# Designing a minibinder against a bacterial DUF5131 protein

The target is a bacterial protein of the DUF5131 family, or possibly one domain of it. Its site is an exposed β-strand edge, with a helix on one side and an aromatic patch on the other.

Target sequence: MKGRIDYLKKLDAPVRFLSCEPLLEDLGTLDLSDIDWVIVGGESGNRARKVEKDWILNIKSQCDASTGTALFFKQWGTWSADGVKRSAKENGCLLDGKEYHAYPTPRKIKP

Starting binder, 85 residues: MIDFEEIKEKVKKILKKHFGKDFDKDIILEVFRDSEGIIYVSLIVYGKDLIEWAKNLEKMKKALKDIIKLQKKYNLVLPVGVNLN

Predicted complex (target, then binder):
Amino acid sequence: MKGRIDYLKKLDAPVRFLSCEPLLEDLGTLDLSDIDWVIVGGESGNRARKVEKDWILNIKSQCDASTGTALFFKQWGTWSADGVKRSAKENGCLLDGKEYHAYPTPRKIKP
Amino acid sequence: MIDFEEIKEKVKKILKKHFGKDFDKDIILEVFRDSEGIIYVSLIVYGKDLIEWAKNLEKMKKALKDIIKLQKKYNLVLPVGVNLN
Repeated sequence: MKGRIDYLKKLDAPVRFLSCEPLLEDLGTLDLSDIDWVIVGGESGNRARKVEKDWILNIKSQCDASTGTALFFKQWGTWSADGVKRSAKENGCLLDGKEYHAYPTPRKIKP
Repeated sequence: MIDFEEIKEKVKKILKKHFGKDFDKDIILEVFRDSEGIIYVSLIVYGKDLIEWAKNLEKMKKALKDIIKLQKKYNLVLPVGVNLN
């Protein structure tokens, strides 16, 4: 995990992002310096594994603390915070009643 | 209007040049529009271990030089990322 982020930071990319889909565990502390975008979502389907709200809130708090890191909470998937299976459409994409669908600001790219 | 499928095929051609015909085992490519119609070319780099990550990263550095030309020509957003699961 940490090594993948370190390698990503070596790319001279206009937008560097982390894909946390499906989110299957608490990712702990992330070094979001020089990371422009974090996409988070739960797993969908009959075999979907359960996502915990606290895992998402941990990522959100770190994005909020990191200047220039946008959060995109895509969906709950089949499991929501209440532990009940529903269609992904029914579970939606609201985190405590709010959408988090931020898009990144691209970095300047050398010619 | 920019041809969405044409952009996707141009990016695939560049990825095949640098990663081979089986590039999709190392790279996930997604092309989509946001709510304002801006086209995103999203690239996720994979590797089974740190050695493979380093090799795929070096190939991506070279591929990005070609893809950035497309990004500038068509005013695309070019996210490059890793999967943490």

The binder's third strand pairs with target Val15, Phe17 and Ser19. Its second helix covers target Arg4, Tyr7 and Leu11, while its sheet faces target Phe17, Trp37 and Tyr103. Every structure and effect on binding here is computed, not measured.

Each trial starts from the running best. Mutated residues always belong to the binder, and the partners they touch belong to the target.

## The pairing strand and its neighbors

Trial 1 combines p.Trp53Asp, p.Gly81Trp and p.Asn85Ser. Trp53 in the second helix rests against Arg4, Gly81 in the pairing strand grazes Leu8 and Phe17, and terminal Asn85 hydrogen-bonds to the backbone of Glu21 and Pro22. Predicted affinity falls sharply, and the starting design stays. The binder cannot be placed reliably, so there are no new contacts to read. Tryptophan may crowd the paired strands, or aspartate may strip away useful helix packing.

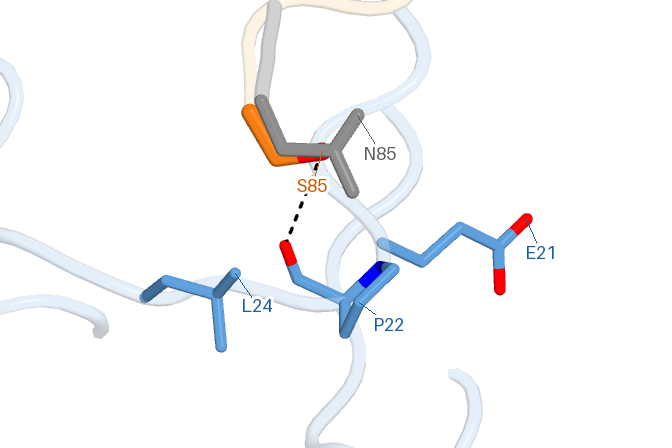
The p.Asn85Ser site near target Glu21, Pro22 and Leu24, with the old side chain gray, the new one orange and target residues blue. Only one of the repeated predictions is pictured each time, with dashes for its possible hydrogen bonds; the discussion ignores those that don't recur across predictions.

Trial 2 changes the start of the pairing strand with p.Leu78Glu and p.Pro79Met. Leu78 touches Pro14, and Pro79 sits against Val15, Phe17 and Trp37. The pair is predicted to improve binding and is carried forward. Both positions keep their partners, and Glu78 adds a backbone hydrogen bond to Val15. Replacing rigid proline with flexible, hydrophobic methionine plausibly lets the strand settle, although neither mutation is tested alone.

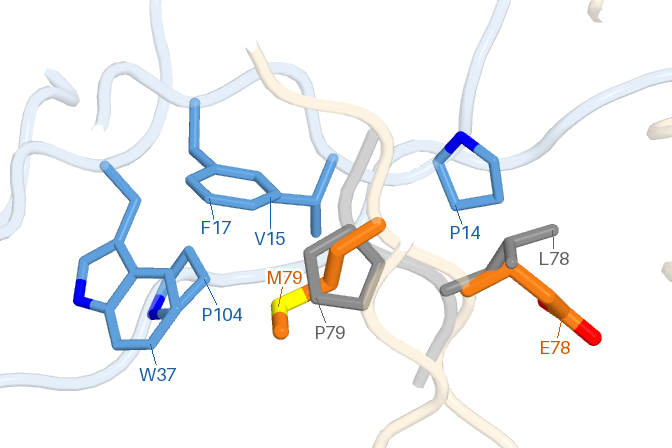
Mutations p.Pro79Met and p.Leu78Glu beside target Pro14, Val15, Phe17 and Trp37.

Trial 3 tests p.Met79Val and p.Leu84Phe. Met79 lies on Val15, Phe17 and Trp37, while Leu84 in the tail meets Met1, Leu18 and Leu27. This variant is expected to be a weaker binder and is dropped. Val79 retains the same partners, and Phe84 reaches further, to Ile5, Cys20 and Leu30. The contacts alone don't explain the decline, though short, branched valine may fill the aromatic patch less well.

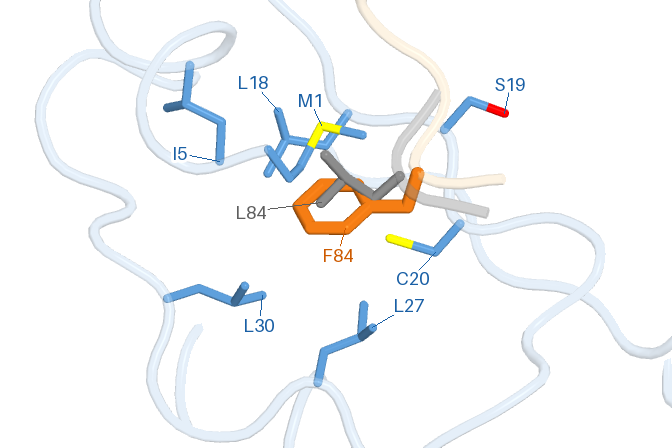
Mutation p.Leu84Phe among target Met1, Ile5, Leu18, Leu27 and Leu30.

## The sheet face, helix and tail

Trial 4 brings p.Phe32Tyr, p.Leu64Val and p.Glu78Asp. Phe32 in the first strand brushes Trp37 and Tyr103, helical Leu64 contacts Leu11 and Ala13, and Glu78 meets Pro14 and Val15. The set is computed to be unfavorable and is discarded. Val64 and Asp78 keep their partners, but the binder's sheet loses Tyr103 and binder Ile68 leaves Pro14. Even conservative substitutions may together shift packing elsewhere.

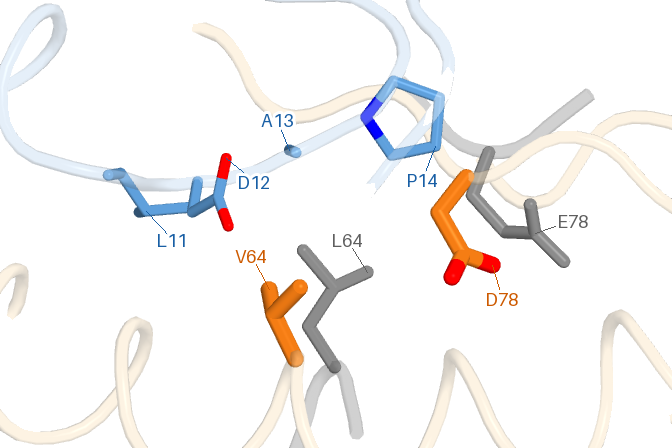
Mutations p.Leu64Val and p.Glu78Asp with target Leu11, Ala13 and Pro14.

In trial 5 the mutations are p.Asp34Gly, p.Leu43Pro and p.Met60Glu. Asp34 leans on Tyr103, Leu43 in the second strand skims Phe17, and helical Met60 just reaches Leu11. They are predicted to impair binding severely, so none is kept. Glu60 gains a hydrogen bond to Tyr7, but binder Leu50 and Ala54 lose that ring, and Gly34 hardly meets Tyr103. Proline lacks a backbone NH and may disrupt the binder's own sheet.

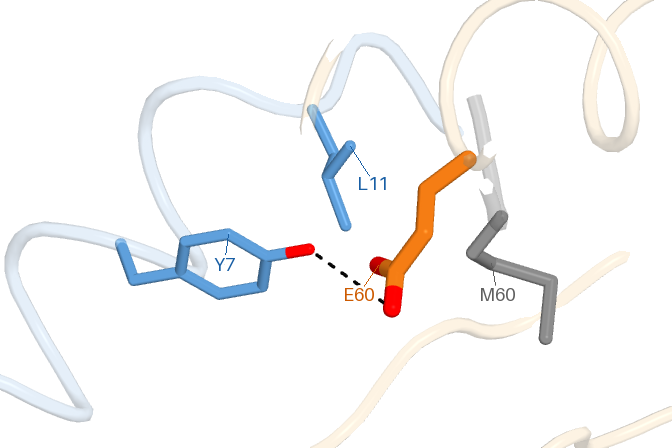
Mutation p.Met60Glu next to target Tyr7 and Leu11.

Trial 6 pairs p.Asn83Val with p.Leu84Phe. Asn83 hydrogen-bonds to Ser19 and the Glu21 backbone, and Leu84 nestles among Met1, Leu18 and Leu27. Predicted affinity is essentially unchanged, and the running best stands. Val83 gives up those hydrogen bonds, while Phe84 reaches Ile5 and Leu30 and binder Asn85 bonds to the Pro22 and Leu24 backbone. Gains and losses may cancel. Since Phe84 is tolerated here, Val79 becomes the likelier cause in trial 3.

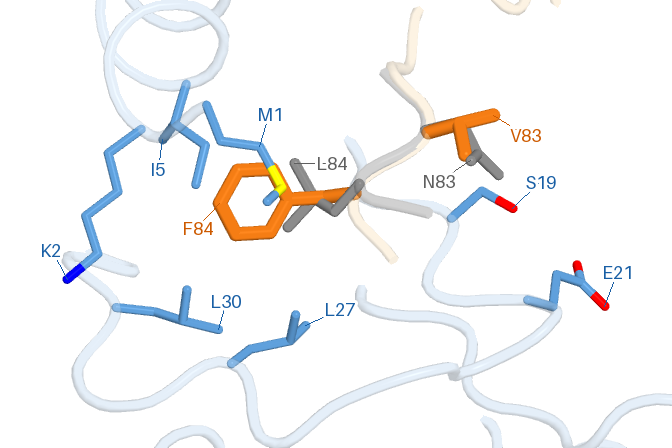
Mutations p.Leu84Phe and p.Asn83Val with target Ile5, Ser19, Glu21 and Leu27.

Trial 7 makes p.Leu43Ile and p.Lys61Met. Leu43 lightly contacts Phe17, and helical Lys61 lies along Leu11. The computed effect is about neutral, and neither is adopted. Both replacements make the same contacts, suggesting that methionine simply stands in for lysine's hydrocarbon stem.

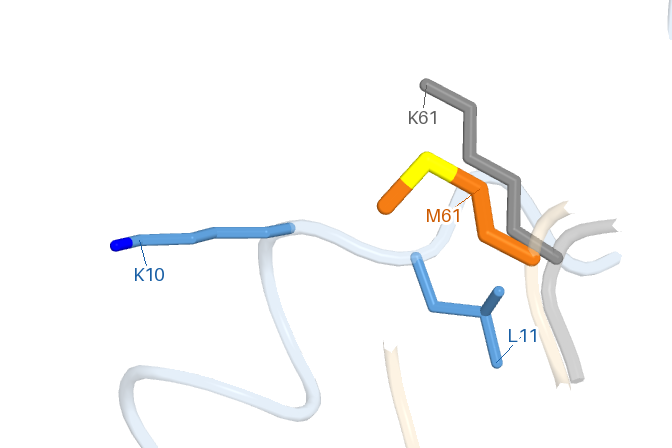
Mutation p.Lys61Met beside target Lys10 and Leu11.

Trial 8 introduces p.Ser35Pro and p.Trp53Tyr. Ser35, in a loop, has no lasting partner, whereas Trp53 covers Arg4, Tyr7 and Leu8. Predicted affinity rises, making this the running best. Pro35 now rests on Tyr103, and binder Phe32 engages Trp37 and Tyr103. Tyr53 stays against Arg4 and Tyr7 and hydrogen-bonds to the Arg4 backbone. A stiffer loop, the new hydroxyl or both could be responsible.

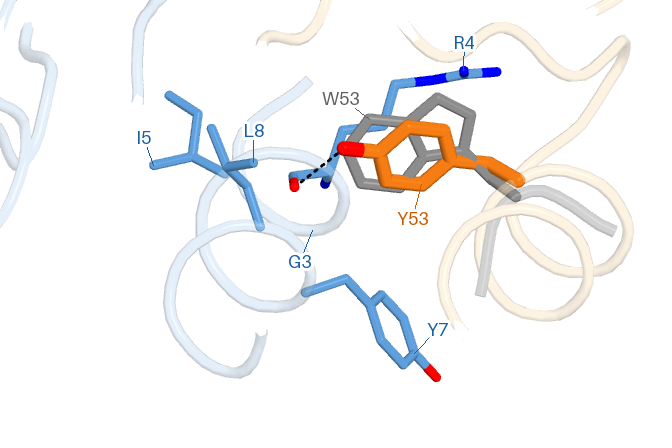
Mutation p.Trp53Tyr against target Arg4, Tyr7 and Leu8.

## The strand edge and its rim

Trial 9 applies p.Phe32Gln, p.Val80Ala and p.Asn85Asp. Phe32 touches Trp37 and Tyr103, Val80 in the pairing strand fits among Leu8, Leu11 and Ala13, and Asn85 bonds to the Pro22 backbone. The result is expected to be a much weaker binder and is set aside. Ala80 keeps the backbone pairing but loses its side-chain packing, Gln32 leaves the aromatic patch, and Asp85 only grazes Pro22. Strand pairing probably needs hydrophobic support around it.

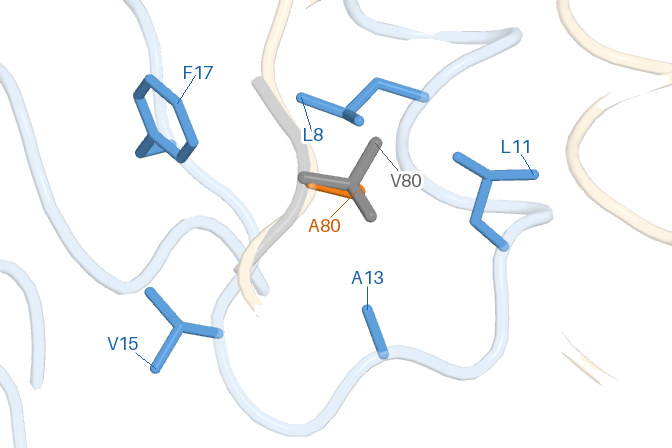
Mutation p.Val80Ala amid target Leu8, Leu11, Ala13, Val15 and Phe17.

Trial 10 consists of p.Ala54Gly and p.Glu78Lys. Helical Ala54 touches Tyr7, and Glu78 pairs with Val15 through its backbone. Predicted binding hardly moves, so the running best remains. Gly54 loses Tyr7, but binder Val45 picks it up, and Lys78 lies on Pro14 without the Val15 bond. The tolerated reversal suggests that charge at binder position 78 matters little.

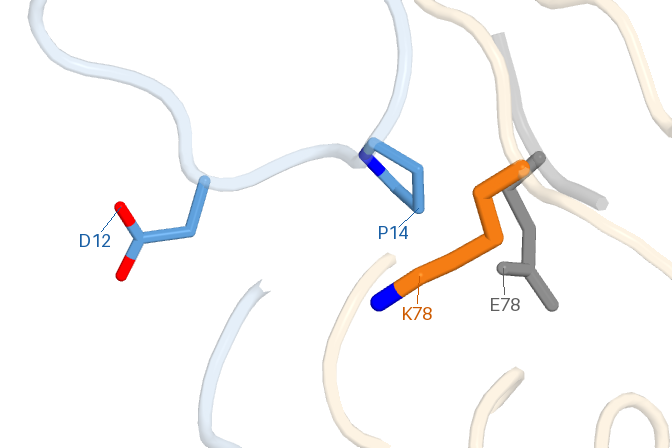
Mutation p.Glu78Lys near target Asp12 and Pro14.

Trial 11 joins p.Ile44Gln to p.Gly47Ala. Ile44 in the second strand contacts Phe17, and the backbone of loop residue Gly47 hydrogen-bonds to Arg4. Modelled affinity stays about level, and the pair is not retained. Gln44 keeps Phe17 and bonds to Ser19, but Ala47 and binder Tyr53 lose their hydrogen bonds to Arg4. This looks like an even trade.

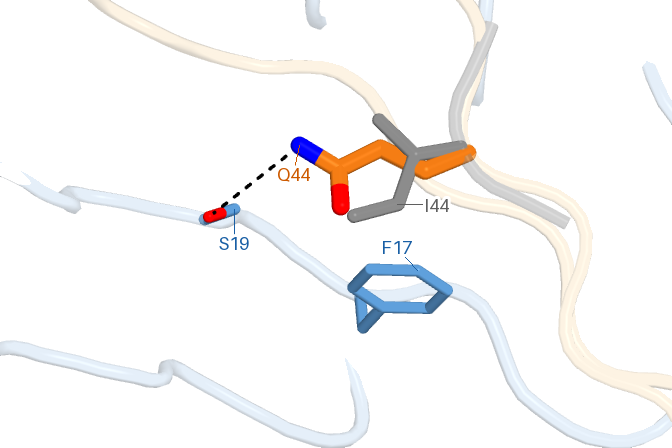
Mutation p.Ile44Gln with target Phe17 and Ser19.

Trial 12 alters the pairing strand with p.Glu78Val, p.Met79Tyr and p.Asn83His. Glu78 pairs with Val15, Met79 covers Val15, Phe17 and Trp37, and Asn83 bonds to Ser19 and Glu21. Predicted affinity falls, and the running best holds. Val78 adds Pro14, Tyr79 adds Pro104, and His83 still bonds to Ser19, but binder Phe32 and Asp34 come off the aromatic patch. The bulky tyrosine may push them away.

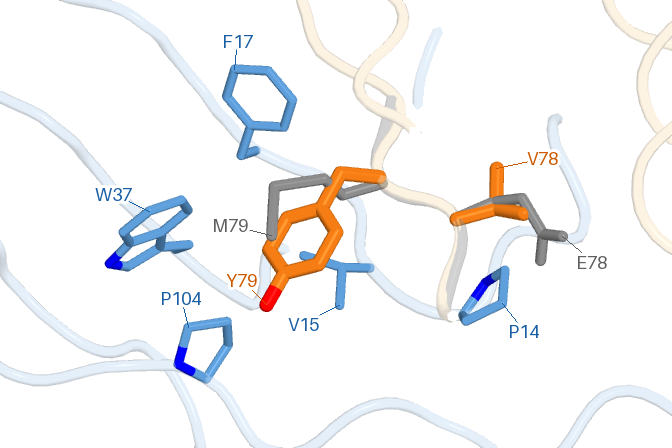
Mutations p.Met79Tyr and p.Glu78Val beside target Pro14, Phe17, Trp37 and Pro104.

Trial 13 couples p.Asn83His with p.Leu84Lys. Asn83 bonds to Ser19 and Glu21, while Leu84 sits among Met1, Ile5, Leu18 and Leu27. The combination is computed to be unfavorable and is left behind. His83 makes only glancing contacts, and Lys84 leaves Ile5 and Leu18 and bonds to the Pro22 backbone. A charged residue probably suits this hydrophobic pocket poorly, though the lost asparagine bonds may also count.

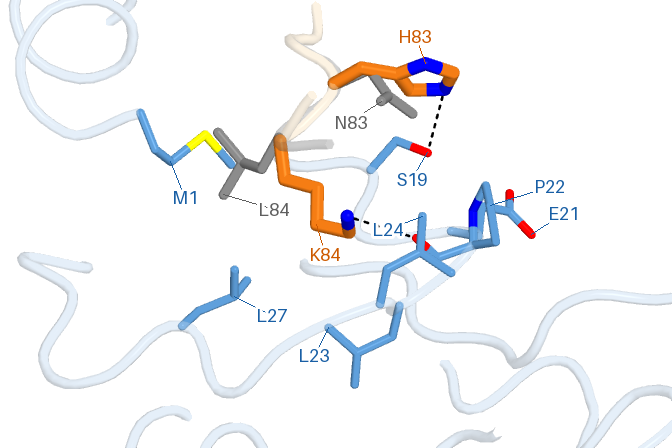
Mutations p.Leu84Lys and p.Asn83His with target Met1, Ser19, Pro22 and Leu27.

Trial 14 groups p.Ile44Gln, p.Gly47Leu and p.Glu78Ala. The old residues meet Phe17, Arg4 and Val15, respectively. This design is expected to be a stronger binder and becomes the running best. Gln44 again bonds to Ser19, Ala78 touches Pro14 while staying paired with Val15, and Leu47 has no stable partner. Binder Val45 and Asn56 also engage Tyr7. Since Gln44 brought no net gain in trial 11, the benefit may come from the combination reseating the binder against the target helix.

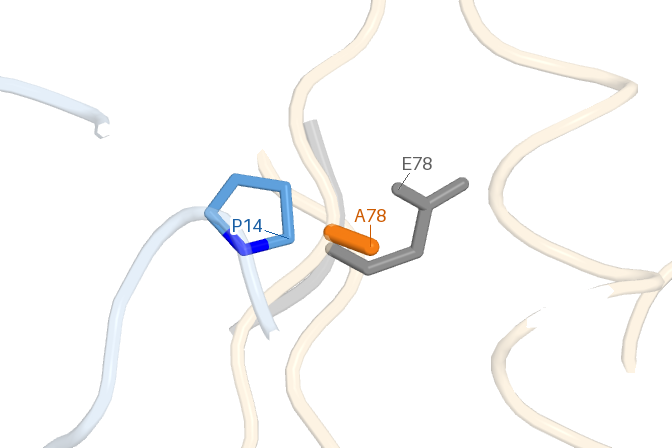
Mutation p.Glu78Ala next to target Pro14.

Trial 15 tries p.Gln71Asn and p.Asn85Ser. Helical Gln71 brushes Pro14, and Asn85 touches Pro22 while its backbone bonds to Arg4. Little changes in predicted affinity, and neither mutation is kept. Asn71 has no regular contact, and Ser85 bonds to the backbone of Glu21 and Pro22. Both positions seem peripheral enough to accept another small polar residue.

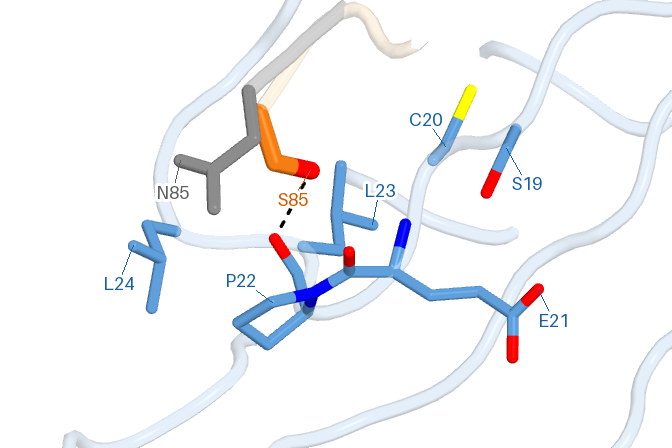
Mutation p.Asn85Ser alongside target Ser19, Glu21, Pro22 and Leu24.

Trial 16 makes p.Met60Leu, p.Val80Met and p.Val82Ala. Met60 touches Leu11, Val80 meets Leu8, Leu11 and Ala13, and Val82 contacts Arg4, Tyr7 and Leu8. The mutations are predicted to impair binding and are dropped. Leu60 adds Tyr7 and the strands stay paired, but Met80 retains only Ala13 as a packing partner and Ala82 has none. As in trial 9, valine appears to fit best beneath the target helix.

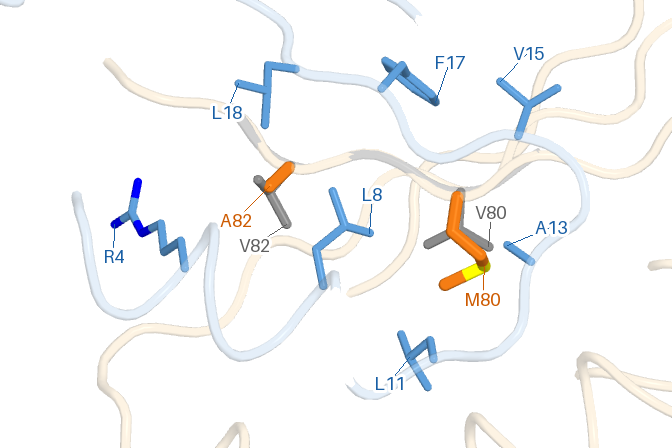
Mutations p.Val80Met and p.Val82Ala with target Arg4, Leu8, Leu11 and Ala13.

## The interface as a whole

The best design comes from trial 14 and is predicted to bind far better than the start. It carries p.Ser35Pro, p.Ile44Gln, p.Gly47Leu, p.Trp53Tyr, p.Leu78Ala and p.Pro79Met.

Final binder: MIDFEEIKEKVKKILKKHFGKDFDKDIILEVFRDPEGIIYVSLQVYLKDLIEYAKNLEKMKKALKDIIKLQKKYNLVAMVGVNLN

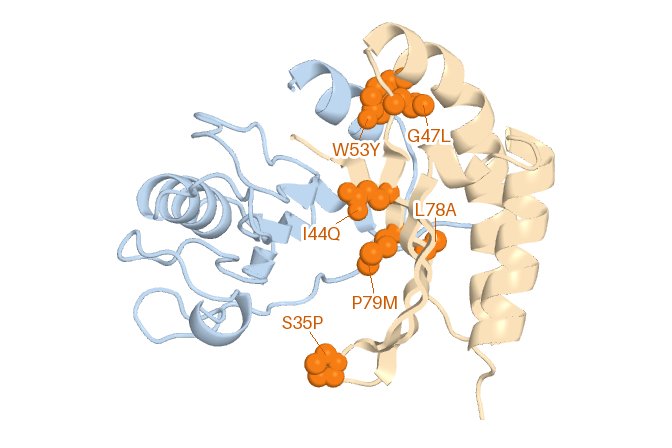
The final complex, with the target pale blue, the binder pale orange and side chains that differ from the start as orange spheres.

The predictions favor a binder strand that pairs with target Val15, Phe17 and Ser19 and has hydrophobic support on both faces. That means valines at binder positions 80 and 82 facing the target helix, flexible methionine at 79 on the aromatic patch, and a sizable hydrophobic residue at 84. Around this core they favor binder Phe32 and Pro35 against target Trp37 and Tyr103, and binder Tyr53 against target Arg4 and Tyr7. Amides at binder positions 44 and 83 can hydrogen-bond to target Ser19, while 78 accepts varied side chains.

The predictions argue against shrinking the binder's core valines, placing charge at 53 or 84, adding bulk at 81, or putting proline within a strand. These preferences are all inferred from grouped mutations, so each is less certain than the overall pattern.